Student: The target is a four helix bundle protein from unclassified Chloroflexota.

Target sequence: MDKGLESLKVWQKAMDFVTYSYKNILPVFPDEEKYALTSQLRRALVSIPANIAEGYGRQYFREGIRFGLIARGSLEEVRTYFYLAVRLGYLTEELCAAAISQSVELRRILNGYLKYLEKQLDSKKEVMCLHEDPELYQIEQDFTLTY

Starting binder: NKEEEEFEKEIIKEAKEILEEAKKNPKEGEKIIEEGIKKLVEKAKDSPTALFQLFKILDDFLNSVEDEKIYKAADFIIQIIAKIMS

Structure prediction before any mutation:
């Protein structure tokens, strides 16, 4: 087992969301968008887990927060493209609602992760001691941690 | 058609009024949303377009709400609407 990134619940959920979107959302976009809107959506999608991973790998709570905020921004960008796709007729309302629902779940977990990191930084901890902070790996859907 | 458009406008108007009331009354906000918005979901359940409009209003509302209980109530109804539409 590697306790590292692959054990981080927020990263796992972000990967699930990207996988879901690649399988269910990207294929409905017309070919003329391949190098336009579809390309931008793909970039924003992969940026979510990539930025979570970058913050995690730098092993500072401050960096984890900074990159986690960037990941949250990319998530909102993806959500915007989903609603735009509905307006353009590429995405049905039903499929959009399903995708947005997945994104709300991910945002909830990401907010919990960010709140945890902020709490640690407020406690004057600077370095994420990844092998000594088991709670970091258990944040998955606890609304009480997002506030 | 015009009847469907008027129905959708009515649902949207009622949803916005309920959500505004919930924000103005934090102590009662969770109950206001659960009782008020669930009734609107029931009213709209046979109109996919009305359900999607309600879904969008709730999703936008989540961006502006700070109260944890109000957030959870709205989020739960979002999940219900998504399941009804699937």
């Amino acid at each position: 087992m590697d306790k590292g990134l692959e054990s981080l619940k927020v990263w796992q959920k972000a990967m699930d969301f990207v996988t879901y979107s690649y399988k269910n959302i990207l294929p409905v976009f017309p070919d003329e968008e391949k190098y336009a809107l579809t390309s931008q959506l793909r970039r924003a999608l992969v940026s979510i887990p990539a930025n979570i991973a970058e913050g995690y790998g730098r092993q500072y709570f401050r960096e984890g927060i900074r990159f986690g905020l960037i990941a949250r921004g990319s998530l909102e960008e993806v959500r915007t493209y989903f609603y735009l796709a509905v307006r353009l007729g590429y995405l049905t309302e039903e499929l959009c609602a399903a995708a947005i629902s997945q994104s709300v779940e991910l945002r909830r977990i990401l907010n919990g992760y960010l709140k945890y990191l902020e709490k640690q930084l407020d406690s004057k901890k600077e370095v994420m001691c990844l092998h000594e902070d088991p709670e970091l790996y258990q944040i998955e859907q606890d609304f009480t941690l997002t506030y | 058609n015009k009847e469907e458009e008027e129905f959708e406008k009515e649902i949207i108007k009622e949803a916005k009024e309920i959500l505004e009331e919930a924000k103005k009354n934090p102590k009662e906000g969770e109950k206001i949303i659960e009782e008020g918005i669930k009734k609107l979901v029931e009213k709209a359940k046979d109109s996919p377009t009305a359900l999607f409009q309600l879904f969008k209003i709730l999703d936008d509302f989540l961006n502006s709400v700070e109260d944890e209980k109000i957030y959870k109530a709205a989020d739960f109804i979002i999940q219900i609407i998504a399941k009804i539409m699937s």

Tutor: Every complex here is a model, and the binding outcomes are predictions drawn from those models.

Student: What does F55→M + L62→V do to the binder?

Tutor: The predicted effect is positive. In helix 3, M55 keeps the phenylalanine's packing against target A97 and I100 and also reaches Y83, perhaps through its flexibility. The shorter V62 gives up target V104 and only grazes R107. The binder shifts, and its D75 switches salt bridges from target R108 to R107. The credit belongs to the pair, and this candidate becomes the template.

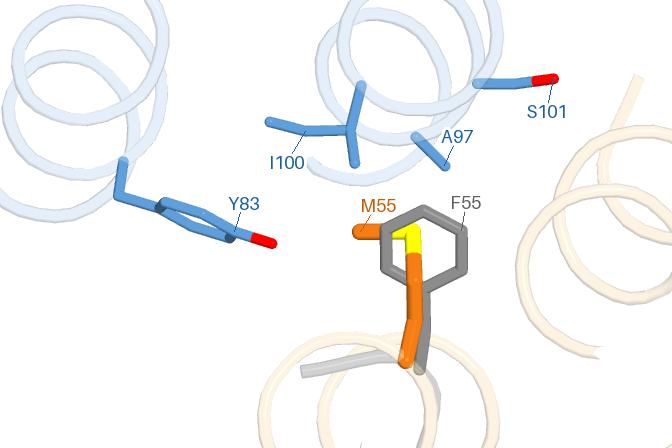
F55→M beside target Y83, A97, I100 and S101, with the old side chain gray, the new one orange and target residues blue. Only one of the repeated predictions is pictured each time, with dashes for its possible hydrogen bonds; a bond that most other predictions lack is treated as absent in the text.

Student: And E30→N + F52→G?

Tutor: A large predicted loss, with no reliable bound arrangement. Binder E30 has no lasting target contact, but F52 lies against target Y83, V86, E93 and C96. Glycine removes that ring and tends to destabilize helices, making it the likelier cause.

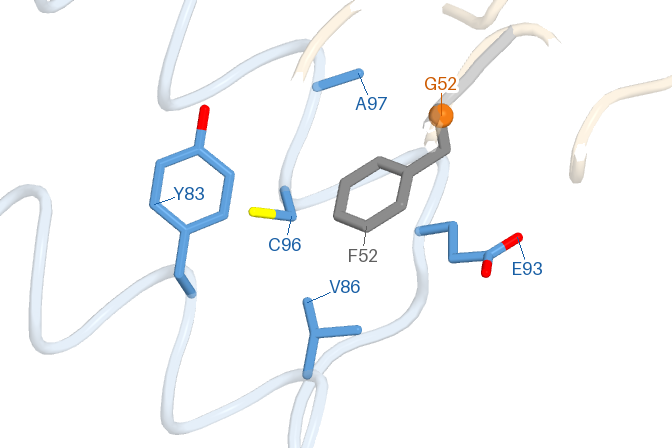
F52→G overlaid on the template's pose, near target Y83, V86, E93, C96 and A97.

Student: What about E30→S alone?

Tutor: The predicted effect is neutral, so the template stays. Neither side chain at this helix 2 position keeps contact with the target. That tolerance adds to the suspicion on F52→G in the previous candidate.

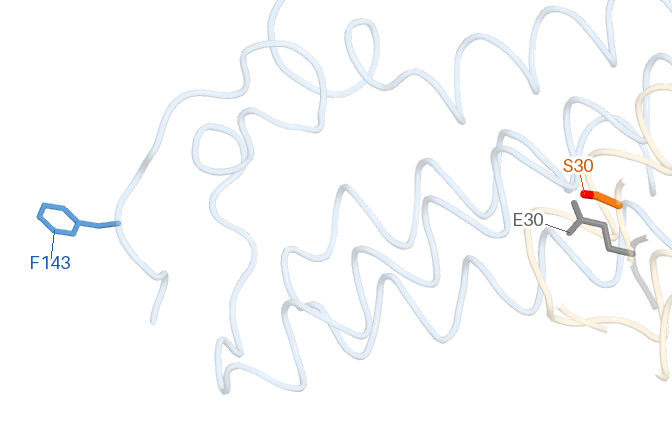
E30→S shown with target F143.

Student: How does T49→E + D75→M + I80→M + M85→L fare?

Tutor: It brings a large predicted loss, and the binder's placement becomes uncertain. In the template, T49 hydrogen-bonds to target E93, where a glutamate could be repelled. In helix 4, methionine cannot reproduce D75's salt bridge to target R107, and leucine reshapes M85's packing against E93, E94 and A97. Binder I80 has no regular contact. No single substitution can be blamed.

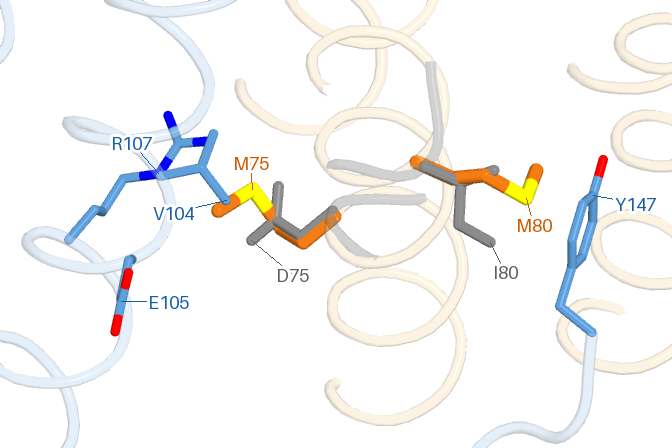
D75→M and I80→M overlaid on the template's pose, with target V104, E105, R107 and Y147.

Student: What happens with K56→R + Q79→M?

Tutor: The predicted effect is strongly negative, with no dependable docking. Binder K56 rests against target Y83, while binder Q79 only brushes S101, V104, E105 and R108. Arginine keeps the charge and methionine is about glutamine's size, so these contacts don't explain such a drop.

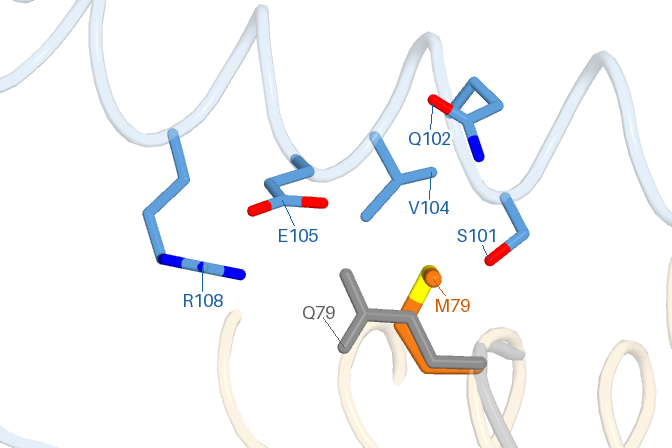
Q79→M overlaid on the template's pose, near target S101, Q102, V104, E105 and R108.

Student: And D59→V + D75→M?

Tutor: Another large predicted loss, leaving the binding position unresolved. Binder D59 forms salt bridges with target R79 and R107 and a hydrogen bond with Y83, and binder D75 also pairs with R107. Removing both acids plausibly leaves those arginines without partners.

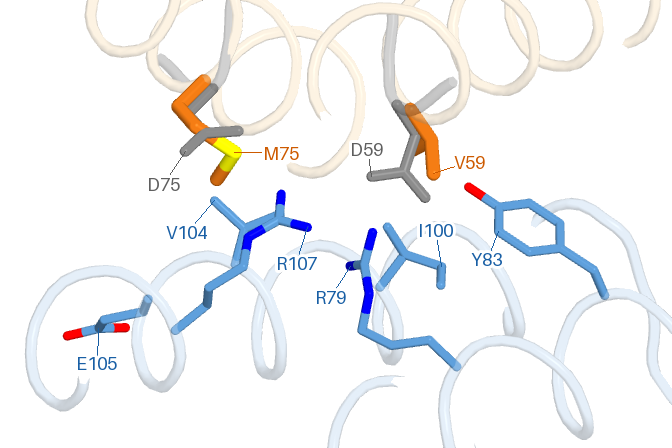
D59→V and D75→M overlaid on the template's pose, with target R79, Y83, I100, V104, E105 and R107.

Student: What comes of E30→A + V41→R + F52→R + F76→L?

Tutor: The predicted loss is large, and no convincing complex emerges. Of these binder residues, only F52 steadily touches the target. Arginine puts a charge into its largely nonpolar site by target Y83, V86 and C96. The substitutions at V41 and F76 might also disturb the binder's own fold.

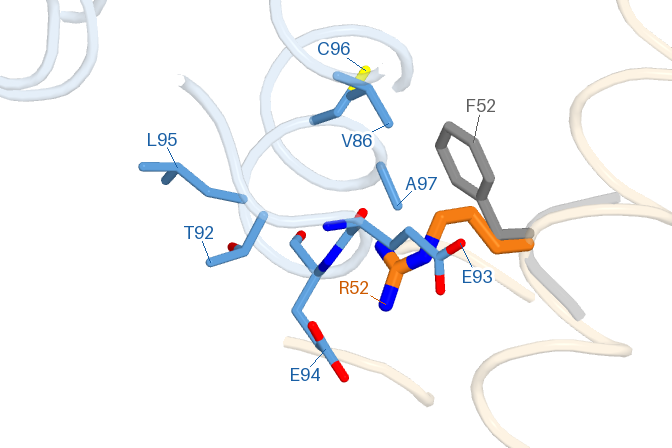
F52→R overlaid on the template's pose, near target V86, E93, C96 and A97.

Student: How about F52→M + M55→I + D59→G + I78→K?

Tutor: Strongly negative in the prediction, with no trustworthy placement. The binder loses the ring at 52, reshapes M55's packing on target Y83, A97 and I100, and drops D59's salt bridges. Lysine also brings a charge to where I78 meets the nonpolar target V104. Any of these could contribute.

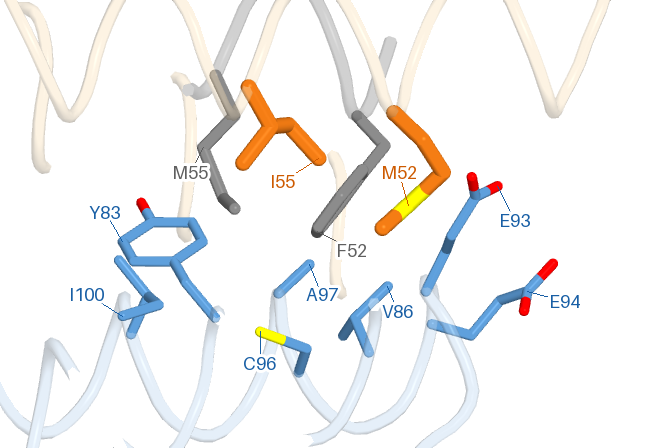
F52→M and M55→I overlaid on the template's pose, near target Y83, V86, C96, A97 and I100.

Student: What does P48→K do?

Tutor: It gives a predicted gain. The proline in helix 3 hardly reaches target E93 and E94, whereas lysine lies against E94 and forms a salt bridge with it. A long, positive side chain seems to suit this acidic spot. K48 joins the template.

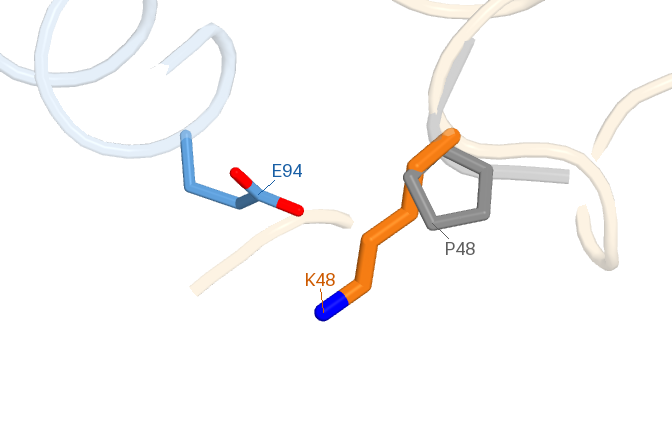
P48→K beside target E94.

Student: And A82→I + M85→F?

Tutor: The predicted effect is strongly negative. Binder A82 sits against target A97, but isoleucine meets S101 instead. F85 keeps target E94 and A97 while losing E93. The binder shifts, pulling its V62 off target R107 and its D75 and I78 off V104. The added bulk may pry helix 4 out of place.

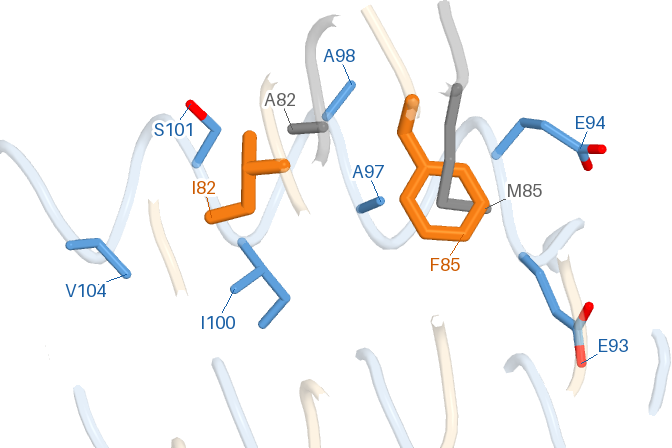
A82→I and M85→F near target E93, E94, A97, S101 and V104.

Student: What about K48→M + Y71→R?

Tutor: That is a large predicted loss. M48 still packs against target E94 but cannot form the salt bridge. Binder Y71 only skims target N111, while arginine packs against and hydrogen-bonds to Y147. Elsewhere, binder N63 loses its hydrogen bond to target R107, I78 leaves V104, and M85 leaves E94. The new contact apparently cannot make up for these.

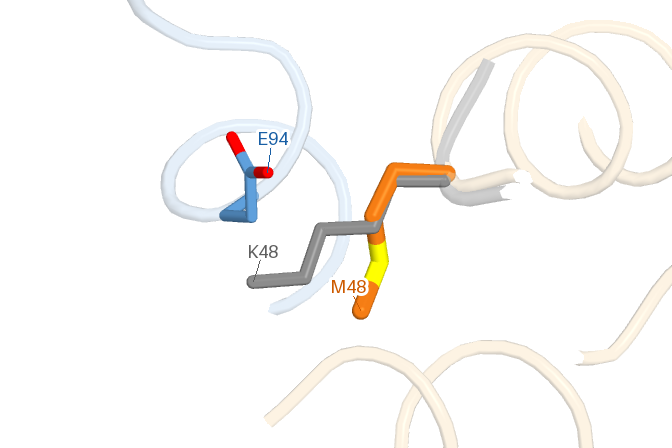
K48→M beside target E94.

Student: How does F52→L + M55→Q + K56→L + N63→S turn out?

Tutor: With a large predicted loss and no settled binding position. Leucine offers less surface than F52, glutamine brings polarity against target A97 and I100, and K56's contact with target Y83 is altered. Serine may be too short for N63's hydrogen bonds to target E76 and R107. Their effects can't be separated.

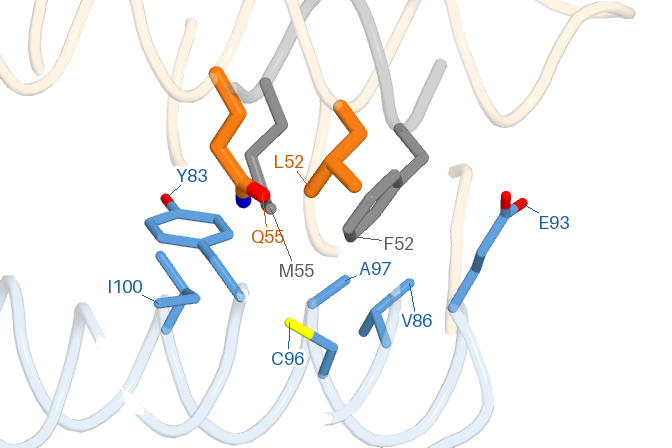
F52→L and M55→Q with target Y83, V86, E93, C96, A97 and I100.

Student: And T49→S?

Tutor: The prediction is essentially unchanged. Threonine hydrogen-bonds to target E93 and serine only just reaches it, so that bond appears dispensable. The template keeps T49.

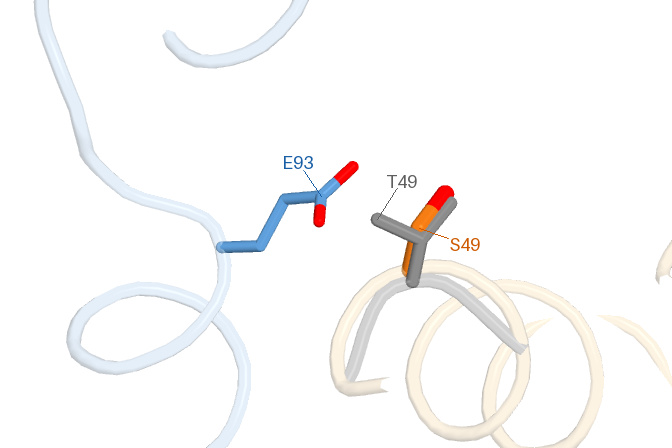
T49→S beside target E93.

Student: What happens with T49→S + D59→V + N63→D + E68→D?

Tutor: The predicted effect is positive, and all four enter the template. S49 again only grazes target E93. V59 gives up the aspartate's polar contacts and packs on target I100 and V104. D63 takes over the salt bridges to target R79 and R107 and gains a backbone hydrogen bond with N111, though it sits near the like-charged E76. D68 pairs with target R108, where E68 paired with K115.

The binder also shifts: its loop residue V65 makes a backbone hydrogen bond with target R108, and its E66 picks up K115. D59→V may be tolerated here, unlike alongside D75→M, because D75 remains and D63 supplies a replacement acid.

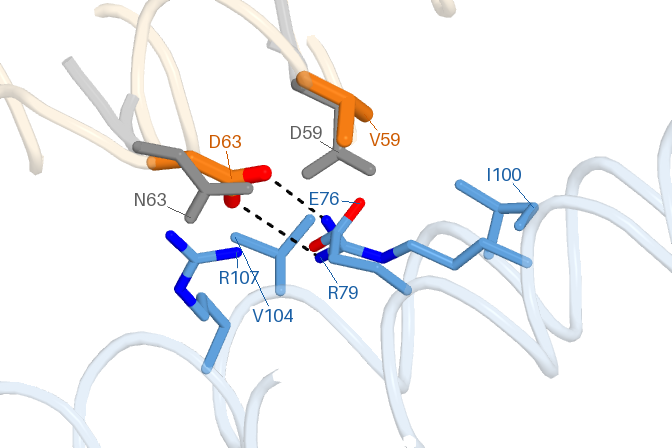
N63→D and D59→V with the old binder overlaid on the new pose, near target E76, R79, I100, V104 and R107.

Student: What about K56→P + Y71→L + Q79→V + M85→I?

Tutor: A large predicted loss, with no credible docked arrangement. Proline removes K56's side chain reach toward target Y83 and probably disrupts helix 3. Leucine replaces a ring that now rests on target V104 and R108. Valine cannot make binder Q79's hydrogen bond to the target S101 backbone, and isoleucine alters M85's fit against E93, E94 and A97. Proline is only one suspect.

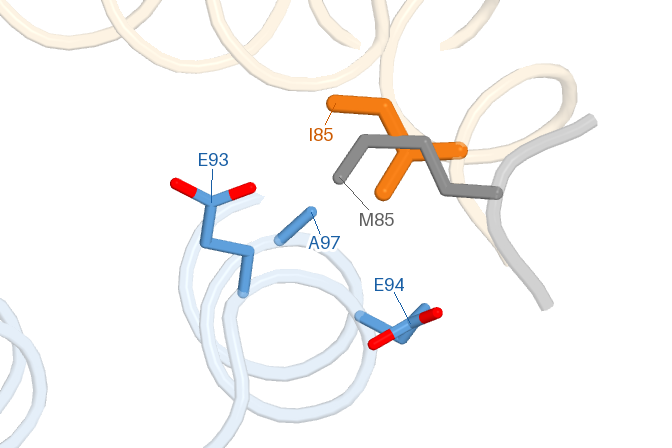
M85→I with target E93, E94 and A97.

Student: And Y71→F + I80→L?

Tutor: This gives a predicted gain and becomes the template. F71 packs on target V104 and R108 just as tyrosine does, and neither residue at binder position 80 has a lasting target contact. Shedding the hydroxyl or improving the binder's internal packing might help, but the contacts leave the cause open.

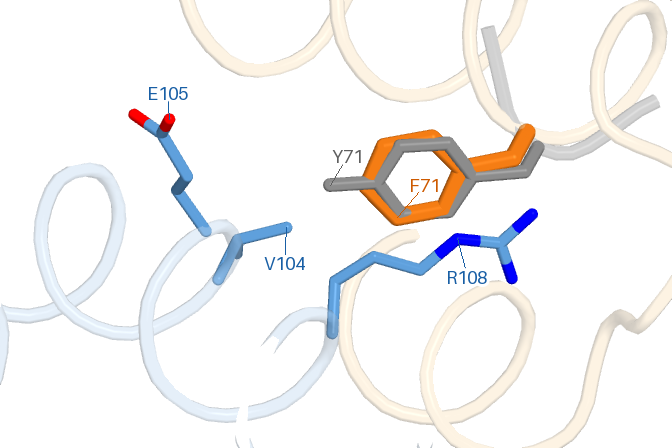
Y71→F near target V104, E105 and R108.

Student: How does F52→L + D63→E + F71→G + I78→N do?

Tutor: The predicted effect is strongly negative, and the binder has no well-defined placement. F52's broad contact probably shrinks, glycine removes the ring from target V104 and R108, and asparagine puts a polar group where I78 meets target S101 and V104. Glutamate keeps D63's charge, but its length may fit poorly among target E76, R79 and R107.

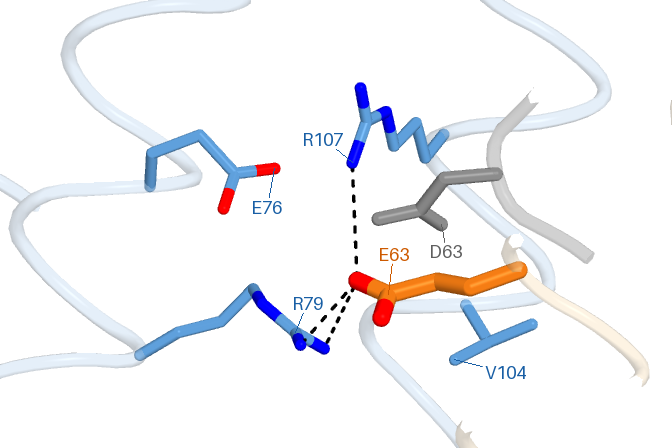
D63→E with target E76, R79, V104 and R107.

Student: What about K56→Y + E66→Q?

Tutor: A predicted loss. Y56 still packs on target Y83, but binder M55 loses contact with I100. Q66 keeps the backbone hydrogen bond with target R108 but, being uncharged, gives up the salt bridge to K115. Either loss could matter, and the template stays.

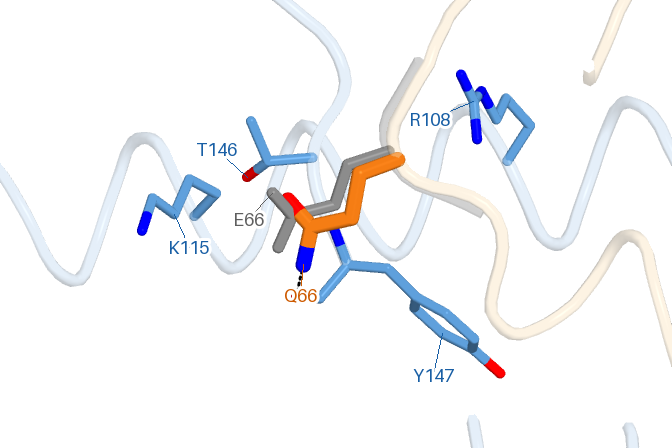
E66→Q with target R108, K115, T146 and Y147.

Student: Which design is best overall, and what does this target want?

Tutor: The best is the template carrying P48→K + T49→S + F55→M + D59→V + L62→V + N63→D + E68→D + Y71→F + I80→L. It shows a large predicted gain over the start, with a confidently modelled interface.

Final binder: NKEEEEFEKEIIKEAKEILEEAKKNPKEGEKIIEEGIKKLVEKAKDSKSALFQLMKILVDFVDSVEDDKIFKAADFIIQLIAKIMS

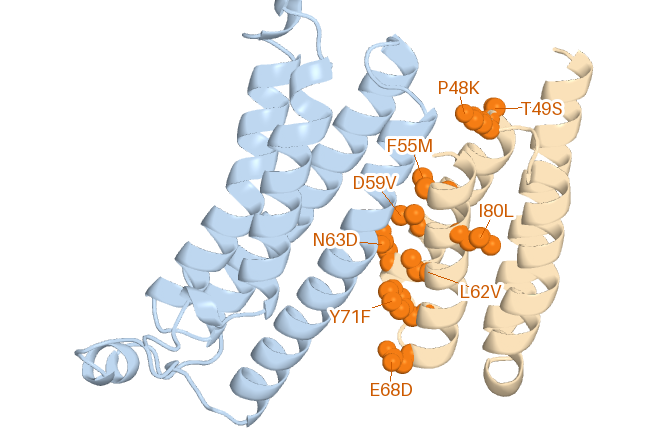
The final complex, with the target pale blue, the binder pale orange and side chains that differ from the start as orange spheres.

Tutor: The predictions favor a nonpolar center with matched charges at either end. Binder F52 covers target Y83, V86, E93, C96 and A97, with K56 also against Y83. Every candidate replacing F52 or K56 has a predicted loss, though neither is ever replaced alone. Binder M55, V59, F71, I78 and M85 supply hydrophobic packing along the target's A97, I100 and V104, while Q79 hydrogen-bonds to the target S101 backbone.

At the acidic end, the predictions favor lysine at binder position 48, facing target E94. At the basic end they favor acids: D63 for target R79 and R107, D68 for R108, and E66 for K115. Binder positions 30 and 49 tolerate serine.

Since most substitutions come in groups, the cautions are inferences. The predictions argue against glycine or proline in the contacting helices, polar or charged replacements at binder positions 52, 55 and 78, extra bulk at 82 and 85 together, and removing a salt bridge without giving the target's charge another partner.